# Fitting an antibody to a DUF3887 protein

The binder covers a surface of helices and strands, mixing hydrophobic and polar side chains, on a DUF3887 domain-containing protein from Acetobacteraceae. All structures and binding outcomes here are computed rather than measured.

Target sequence: MKKLMCAGLTMAALTMVGLPAARAATSETALATTDMKQMLGAIAHPDYSAFVAPASDGFKASVDSKKFEAQAQIIDSKIPLAQPYSVKFITTQKVGQFINYIFEVTLHNGDQVLTSLNLDAGKVAGFHLL

Starting antibody Fv: VH: QVQLVQSGAEVKKPGSSVKVSCKASGYTLRFYAISWVRQAPGQGLEYLGYIILGVDITNYNEKFKGRVTITADKSTSTAYMELSSLRSEDTAVYYCARRLPFLEPAGGLDVWGQGTMVTVSS VL: DVVMTQSPLSLPVTLGQPASISCRSSQSLEDIFGNNQLNWFQQRPGQSPRRLIYKASNRASGVPDRFSGSGSGTDFTLKISRVEAEDVGVYYCMQYLLQPHTFGQGTKLEIK

Structure prediction before any mutation:
């Protein structure tokens, strides 16, 4: 559990084991997509409370509220989330007992990055920018 | 065991292009990144960019944007780096390296190719 | 771009003695979880780089425990508790918090 609760921020790719390609619109996929949009929005216009609102208590504890705004601004310097972007669900990846939801984010300049989150009992327990 | 095997050394003239290949073997994950890093003789390491295999998402170091093109062939698990408008200062060993996914231990560049020497001489 | 500065650039060490390499970044490498996004690599003569340390302080698989990493924010250190002949090579730090990923200049470790 702790490994998945401590998400890293990276600009690099994630890989997905060959589980069935999920198409959008399951209730968990819809929840994960809503949560990804909210969490990216909370980085774009820094808002700690909004960022951790969909998250489990363990995830909340892993995010330093005092440093959040400065770290979000560092992210924005290379991934300009304050400008318009789109979020597209791609697929899932099983990681041990968890389902990792993988998203493609298309930035205003056409650049693309991958992001992911996982859910534990309907709460975000891990979050990655790649 | 994951291995990255690169194409052989190349000698090029200024103004031409080079395309280096990087084939991954022993690995079955659908999505992973191949990053490209170069090292001029006696110099340090310099990052060029990456591609995420499976979705063909790329990111380029702005220093090389416009001259570097990174592509992949998923059917052969091979990434390619093409550098155009070559200059003598592009003489370097070009490495590919894998970026690990969301799994621990996460981080960059855990498996490296053997390197491809590209010599640009007039 | 994040500038990575290593010190020293040349490090002659007596066999069996400790070695210490410094790496400083132009901005904090700490993510929102408090993890420092810094790797250390070893490049032996004629070889590709090999990852030694990730997240500033975690040894990669197969790396001897005489290697350790420490530091946070902008200041990081790689230590070798007892230098062996096989440790000859160039050591690089790399930040991977922000694109483009950037490397230090390298520290050449030699046995004197």
């Amino acid at each position: 559990m702790k490994k998945l609760m401590c998400a890293g921020l990276t600009m690099a790719a994630l890989t997905m084991v060959g589980l069935p390609a999920a198409r959008a619109a399951t209730s968990e996929t819809a929840l994960a997509t809503t949560d990804m949009k909210q969490m990216l929005g909370a980085i774009a216009h820094p808002d700690y409370s909004a960022f951790v609102a969909p998250a489990s208590d363990g995830f909340k504890a892993s995010v330093d509220s005092k440093k959040f705004e400065a770290q979000a601004q560092i992210i924005d310097s290379k991934i300009p989330l304050a400008q318009p972007y789109s979020v597209k669900f791609i697929t899932t990846q099983k990681v041990g007992q968890f389902i990792n939801y993988i998203f493609e984010v298309t930035l205003h300049n056409g650049d693309q990055v991958l992001t992911s989150l996982n859910l534990d009992a309907g709460k975000v327990a891990g979050f990655h920018l790649l | 065991q994951v291995q990255l095997v690169q194409s052989g050394a190349e000698v090029k003239k200024p103004g031409s292009s080079v395309k280096v290949s990087c084939k991954a073997s022993g690995y079955t994950l659908r999505f992973y990144a191949i990053s490209w890093v170069r090292q001029a003789p006696g110099q340090g390491l310099e990052y060029l960019g990456y591609i995420i295999l499976g979705v063909d998402i790329t990111n380029y170091n702005e220093k090389f944007k416009g001259r570097v093109t990174i592509t992949a062939d998923k059917s052969t698990s091979t990434a390619y780096m093409e550098l155009s408008s070559l200059r003598s200062e592009d003489t370097a060993v070009y490495y590919c390296a894998r970026r690990l996914p969301f799994l621990e231990p996460a981080g960059g560049l855990d498996v490296w190719g053997q390197g491809t020497m590209v010599t640009v001489s007039s | 771009d994040v500038v990575m500065t290593q010190s020293p650039l040349s490090l002659p060490v007596t066999l069996g003695q400790p070695a210490s390499i410094s790496c400083r970044s132009s901005q904090s490498l700490e993510d929102i979880f408090g993890n420092n996004q810094l790797n250390w690599f070893q490049q032996r003569p004629g070889q590709s780089p090999r990852r030694l340390i990730y997240k500033a302080s975690n040894r990669a698989s197969g790396v001897p425990d005489r290697f350790s990493g420490s530091g946070s924010g902008t200041d990081f250190t790689l230590k070798i508790s007892r230098v062996e002949a096989e440790d000859v090579g160039v050591y690089y730090c790399m930040q991977y918090l922000l694109q483009p990923h950037t490397f230090g200049q390298g520290t050449k470790l030699e046995i004197k």

The prefixes H: and L: mark the binder's heavy and light chains, and unprefixed residues belong to the target. Numbering is sequential along each chain. Each candidate is compared with the parent sequence, the best design so far.

## H:Tyr32→Phe

Q: Does H:Tyr32→Phe favour predicted binding or disfavour it?

A: Neither, it seems, so the parent sequence stays. This CDR-H1 tyrosine has no steady target contact, which may be why its hydroxyl matters little. The candidate's own pose is uncertain.

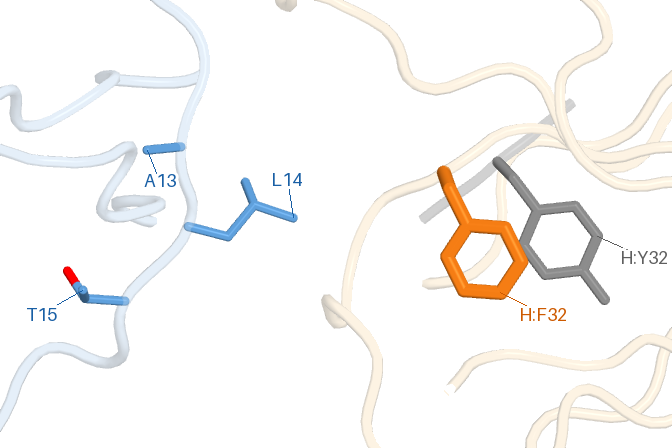
H:Tyr32→Phe, with the old side chain gray, the new one orange, and target Ala13, Leu14 and Thr15 blue. Throughout, dashed lines are the polar contacts of just the one model drawn; a bond that most other predictions lack is treated as absent in the text.

## H:Leu29→Phe, H:Tyr50→His and L:Leu98→Phe

Q: Should I expect these replacements to boost binding?

A: No, expect a decline; none is kept. In the parent sequence, L:Leu98 rests against Ile74 and Lys78, H:Tyr50 grazes Leu130, and H:Leu29 has no lasting contact. The candidate cannot be placed reliably, leaving the cause unclear.

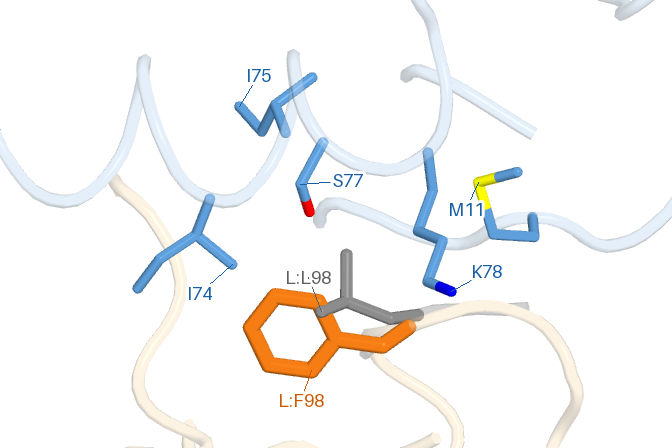
L:Leu98→Phe, overlaid on the parent sequence's pose, with Ile74, Ile75 and Lys78.

## H:Leu29→Tyr, H:Phe102→Glu and L:Ile32→His

Q: Claim: this candidate is a better predicted binder than the parent sequence. Agree or disagree?

A: Disagree; it is predicted to bind worse and is dropped. H:Phe102 in CDR-H3 lies against Ile102, Ser116, His128 and Leu130, while L:Ile32 in CDR-L1 meets Phe51, Phe68 and Gln71. Charged or polar substitutes plausibly suit these largely hydrophobic sites poorly, but the new pose is uncertain and no replacement is isolated.

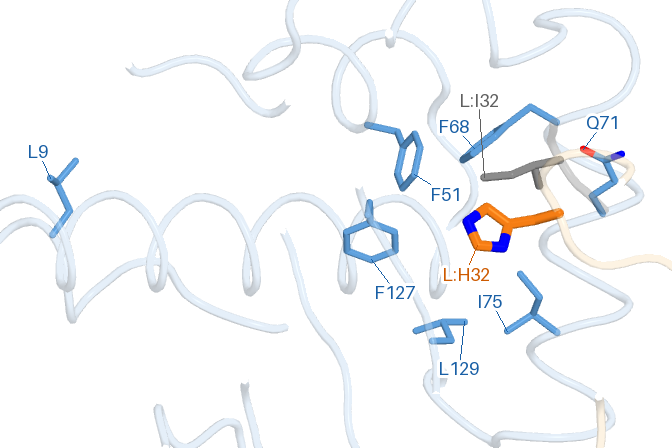
L:Ile32→His with Phe51, Phe68 and Gln71.

## H:Arg99→Val and L:Ile32→Thr

Q: Could you tell me whether this pair improves predicted affinity?

A: No, predicted affinity drops, and the parent sequence stands. H:Arg99 has no steady contact at this stage. Threonine may be too small and polar for Phe51 and Phe68, though no dependable pose emerges and either replacement could be responsible.

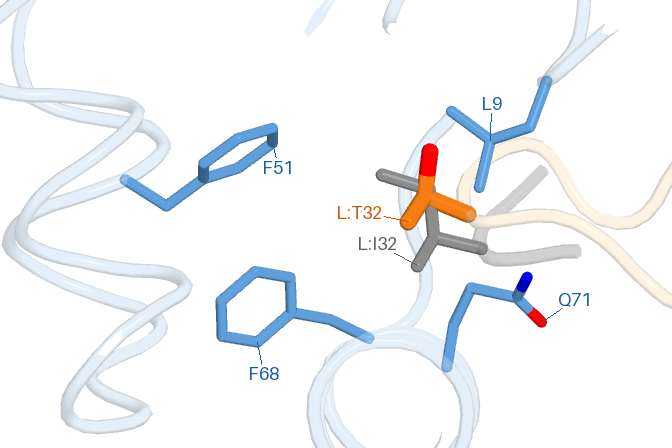
L:Ile32→Thr with Phe51, Phe68 and Gln71.

## L:Leu97→Phe

Q: What happens to binding with L:Leu97→Phe?

A: It is predicted to go up, and the replacement is kept. This CDR-L3 leucine only brushes Ile74, whereas phenylalanine packs against it. The broader ring probably covers the hydrophobic helix surface better.

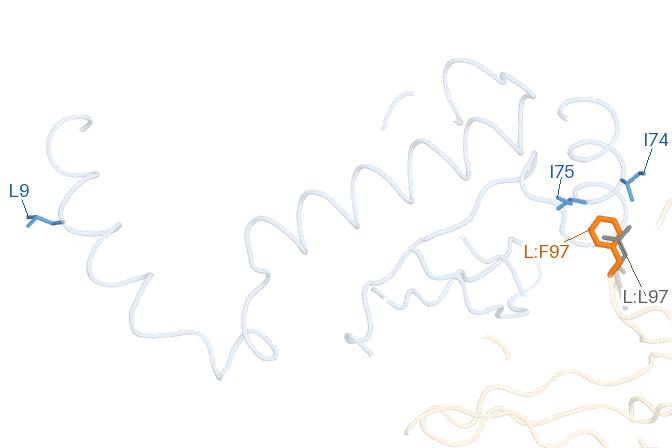
L:Leu97→Phe with Ile74 and Ile75.

## L:Phe97→Tyr

Q: Does L:Phe97→Tyr favour predicted binding or disfavour it?

A: Neither, it seems, so phenylalanine stays. Tyrosine trades packing on Ile74 for glancing contact with Gln71, Ile74 and Ile75. Either aromatic ring appears acceptable.

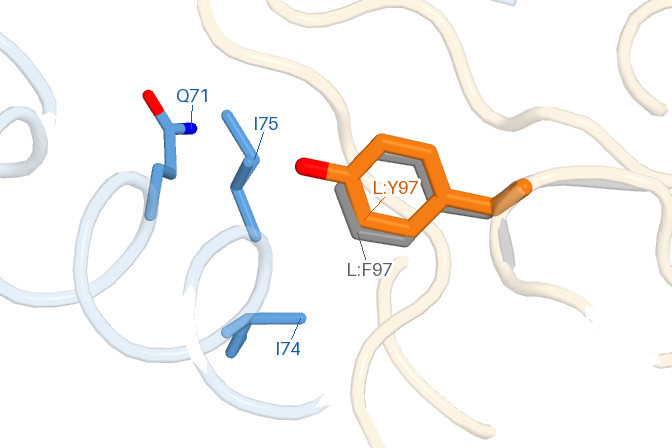
L:Phe97→Tyr with Gln71, Ile74 and Ile75.

## L:Phe33→Gln

Q: Should I expect L:Phe33→Gln to boost binding?

A: Yes, a boost is predicted, and glutamine carries forward. This CDR-L1 position keeps its packing against Phe59 but loses that against Ser62 and Val63. Neighbouring L:Ile32 gains Ile43, Val63 and Ile75, while L:Phe97 eases off Ile74. Removing the bulky ring may let the loop seat its isoleucine more deeply.

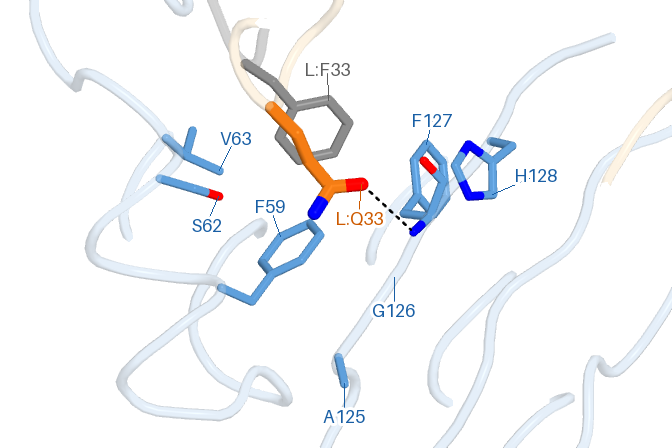
L:Phe33→Gln with Phe59, Ser62, Val63 and Phe127.

## L:Leu98→Phe

Q: Claim: L:Leu98→Phe alone makes a better predicted binder than the parent sequence. Agree or disagree?

A: Disagree; it is about equal, so leucine stays. The ring keeps Lys78 and adds Ile74. The pose shifts: L:Phe97 regains Ile74 and forms a backbone hydrogen bond to Lys78, while L:Ile32 trades Val63 for Phe68. The extra contacts bring no clear benefit.

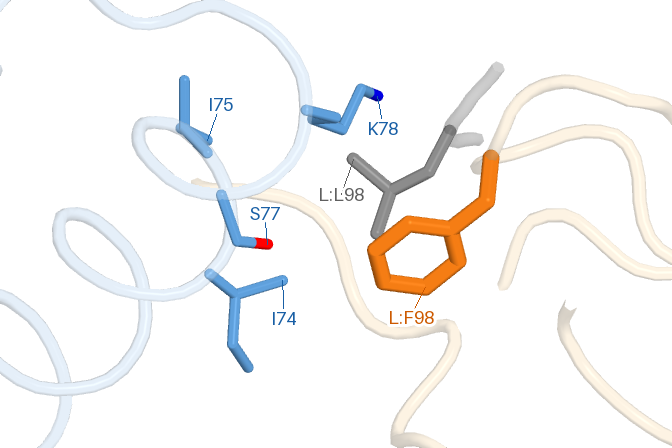
L:Leu98→Phe with Ile74, Ile75 and Lys78.

## H:Ile52→Val and L:Leu29→Val

Q: Could you tell me whether these valines improve predicted affinity?

A: Yes, predicted affinity improves, and both are kept. H:Val52 in CDR-H2 meets Leu114 as isoleucine does, and neither L:Leu29 nor L:Val29 steadily touches the target. The contacts do not explain the gain.

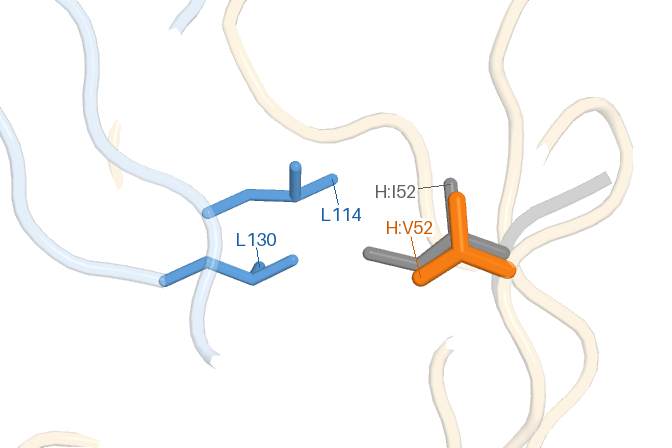
H:Ile52→Val with Leu114 and Leu130.

## H:Phe102→Leu, H:Leu103→Ile and L:Ile32→Tyr

Q: What happens to binding in this candidate?

A: It is predicted to fall sharply, so nothing is kept. H:Leu102 retains Ile102 but loses Leu114, Thr115 and Ser116, and its backbone hydrogen bond moves from Asn100 to Gln93. H:Ile103 leaves Val95 for residues including Ser116 and Leu130, while L:Tyr32 adds Phe68, Gln71 and Phe127. Losing the ring from the strands may outweigh these gains, although the effects cannot be separated.

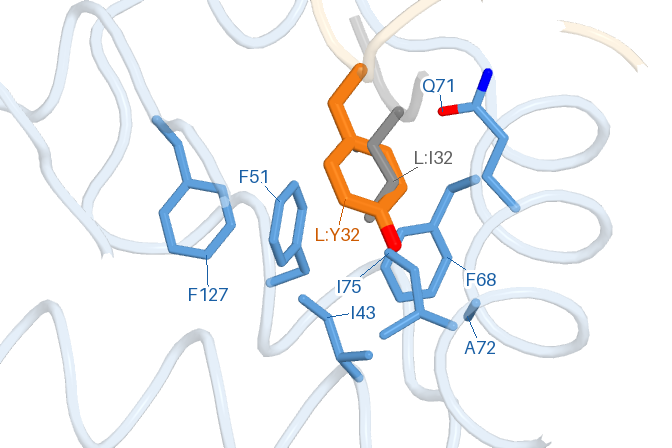
L:Ile32→Tyr with Ile43, Phe51, Phe68 and Phe127.

## L:Ile32→Leu

Q: Does L:Ile32→Leu favour predicted binding or disfavour it?

A: It favours it, and leucine joins the parent sequence. The side chain keeps Ile43, Phe51 and Ile75, releases Val63, and adds Phe68 and Gln71. With size unchanged, leucine's different branching probably fits this hydrophobic pocket better.

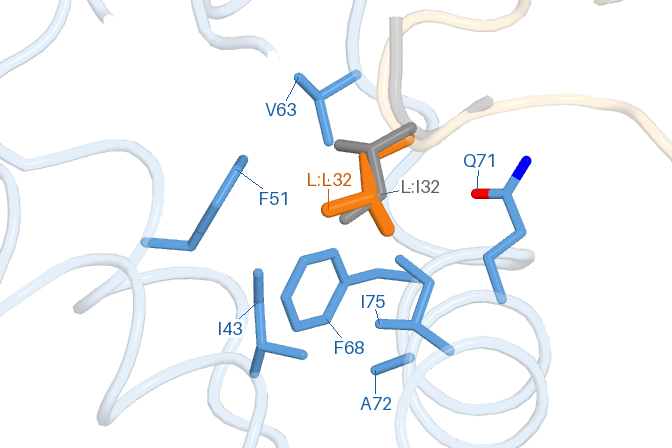
L:Ile32→Leu with Ile43, Phe51, Phe68, Gln71 and Ile75.

## H:Arg30→Glu, H:Phe31→Leu and L:Gln37→Leu

Q: Should I expect these replacements to boost binding?

A: Yes, expect a boost; all three carry forward. In CDR-H1, H:Glu30 gives up arginine's hydrogen bonds to Thr91 and the Thr92 backbone, and H:Leu31 keeps Ile102 but loses Thr91 and Gln93. Neither L:Gln37 nor L:Leu37 has a steady target contact.

Elsewhere, H:Leu103 gains Gln93, L:Gln33 switches its hydrogen bond from Ser62 to the Phe127 backbone, and L:Asp1 loses its salt bridge with Lys78. The loops may settle better overall, but no single replacement can take the credit.

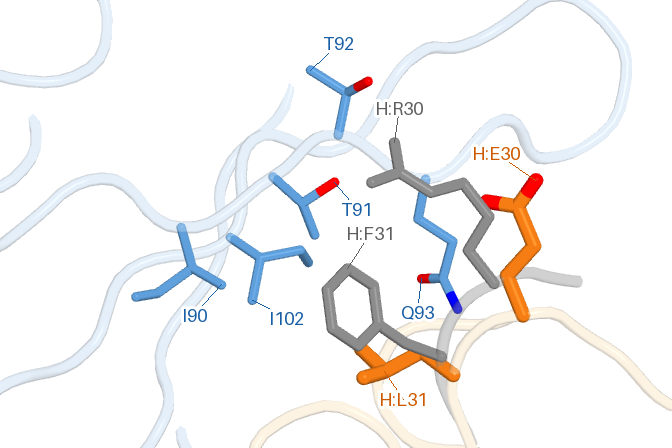
H:Arg30→Glu and H:Phe31→Leu with Thr91, Thr92, Gln93 and Ile102.

## L:Phe97→Lys

Q: Claim: L:Phe97→Lys makes a better predicted binder than the parent sequence. Agree or disagree?

A: Disagree; it is predicted to bind worse, so phenylalanine stays. The ring now rests on Ile75, whereas lysine merely skims Ile74, and H:Tyr50 also loses its packing on Leu130. A flexible, charged chain probably covers these isoleucines poorly.

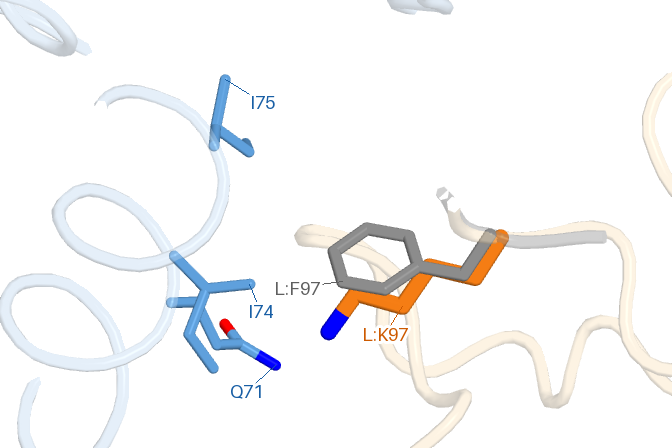
L:Phe97→Lys with Gln71, Ile74 and Ile75.

## H:Phe102→Tyr, L:Leu32→Ile and L:Gln33→Phe

Q: Could you tell me whether this combination improves predicted affinity?

A: No, predicted affinity drops steeply, and the parent sequence stands. H:Tyr102 sits on Gln93 and Val95, leaving phenylalanine's broad site around Ile102, Leu114 and His128 and its backbone bond to Asn100. The hydroxyl may be hard to accommodate there. However, the light-chain replacements also undo two earlier gains, losing Ile43, Ile75 and the hydrogen bond to Phe127, so tyrosine cannot be singled out.

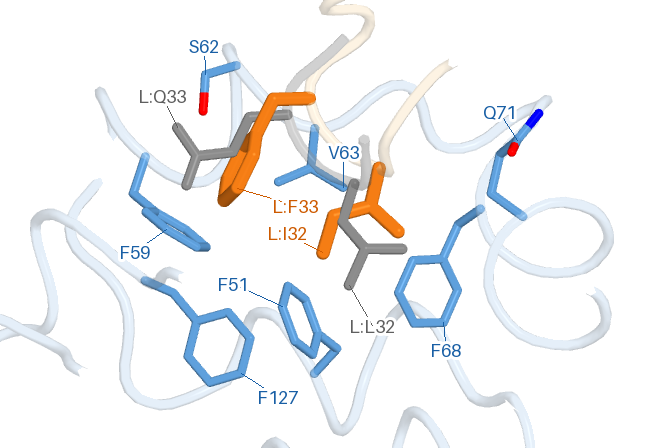
L:Leu32→Ile and L:Gln33→Phe with Phe51, Phe59, Phe68 and Phe127.

## L:Glu30→Arg

Q: What happens to binding with L:Glu30→Arg?

A: It is predicted to go down, so glutamate stays. This CDR-L1 residue forms a salt bridge with Lys67 and a backbone hydrogen bond to Gln71. Arginine loses both and puts a positive charge beside Lys67, probably turning attraction into repulsion.

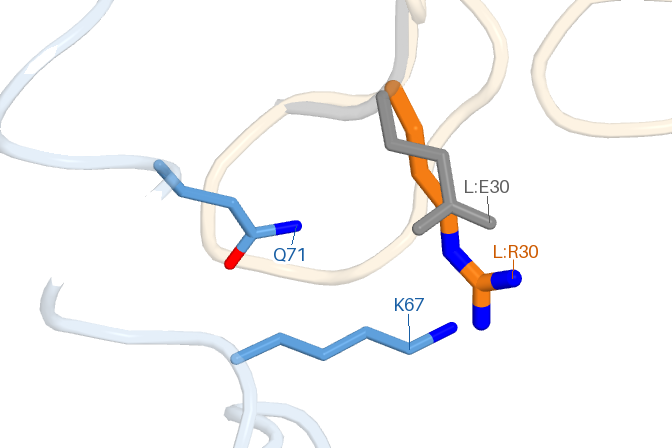
L:Glu30→Arg with Lys67 and Gln71.

## H:Glu30→Arg, H:Leu31→Phe and L:Gln33→Phe

Q: Do these reversions favour predicted binding or disfavour it?

A: They strongly disfavour it and are discarded. H:Arg30 finds no steady partner, though H:Phe31 regains Thr91. L:Phe33 packs more widely, but its ring cannot make glutamine's hydrogen bond to Phe127. In CDR-H3, H:Arg99 loses Leu130, H:Phe102 loses His128 and H:Leu103 loses Gln93, suggesting that the combined bulk unsettles that loop's fit.

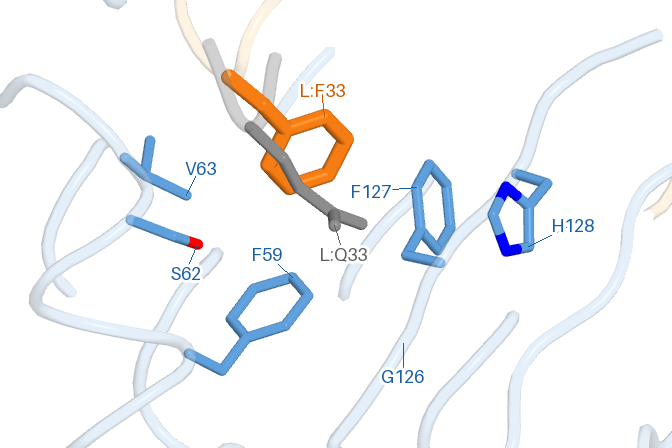
L:Gln33→Phe with Phe59, Ser62, Val63 and Phe127.

## H:Val52→Asp

Q: Should I expect H:Val52→Asp to boost binding?

A: No, expect a large decline; valine stays. Aspartate still lies against Leu114, where shielding its charge from water is probably costly. H:Val55 gains Ile90, but H:Tyr50 and H:Arg99 lose Leu130, and H:Phe102 loses His128.

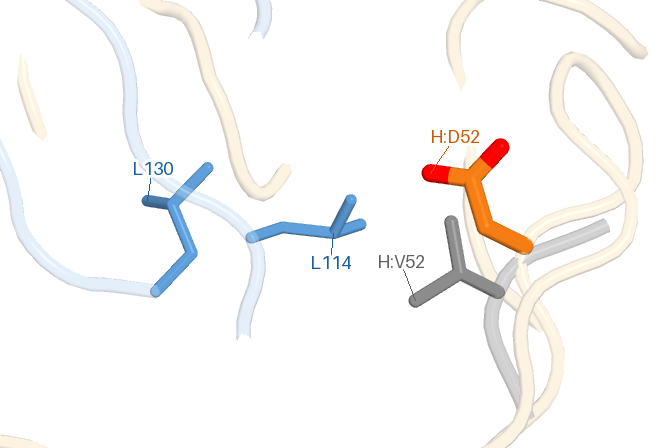
H:Val52→Asp with Leu114 and Leu130.

## What this target wants

The best design overall: VH: QVQLVQSGAEVKKPGSSVKVSCKASGYTLELYAISWVRQAPGQGLEYLGYIVLGVDITNYNEKFKGRVTITADKSTSTAYMELSSLRSEDTAVYYCARRLPFLEPAGGLDVWGQGTMVTVSS VL: DVVMTQSPLSLPVTLGQPASISCRSSQSVEDLQGNNLLNWFQQRPGQSPRRLIYKASNRASGVPDRFSGSGSGTDFTLKISRVEAEDVGVYYCMQYFLQPHTFGQGTKLEIK

It carries H:Arg30→Glu, H:Phe31→Leu, H:Ile52→Val, L:Leu29→Val, L:Ile32→Leu, L:Phe33→Gln, L:Gln37→Leu and L:Leu97→Phe. It is predicted to bind far better than the starting antibody, with a confidently modelled interface.

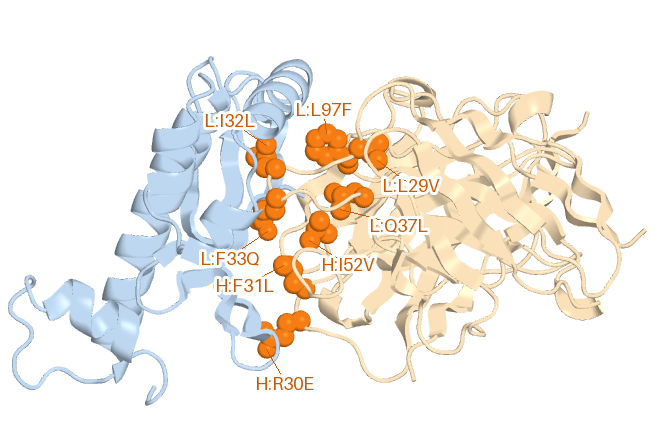
The whole final complex, with the target pale blue, the binder pale orange and side chains that differ from the start as orange spheres.

On the helices, the predictions favour L:Leu32 in the pocket around Ile43, Phe51, Phe68 and Ile75, with polar L:Gln33 beside it reaching the Phe127 backbone. They also favour acidic L:Glu30 opposite Lys67 and an aromatic ring such as L:Phe97 near Ile74 and Ile75. Enlarging L:Leu98 offers no clear gain.

On the strands, they favour small, hydrophobic H:Val52 against Leu114, with H:Phe102 spanning Ile102, Leu114 and His128 and H:Leu103 on Val95. The evidence for those two CDR-H3 residues comes only from combined replacements.

The predictions argue against aspartate beside Leu114, positive charge facing Lys67 or the helical isoleucines, and phenylalanine in place of L:Gln33. They reward matching shape and chemistry more reliably than simply adding contacts.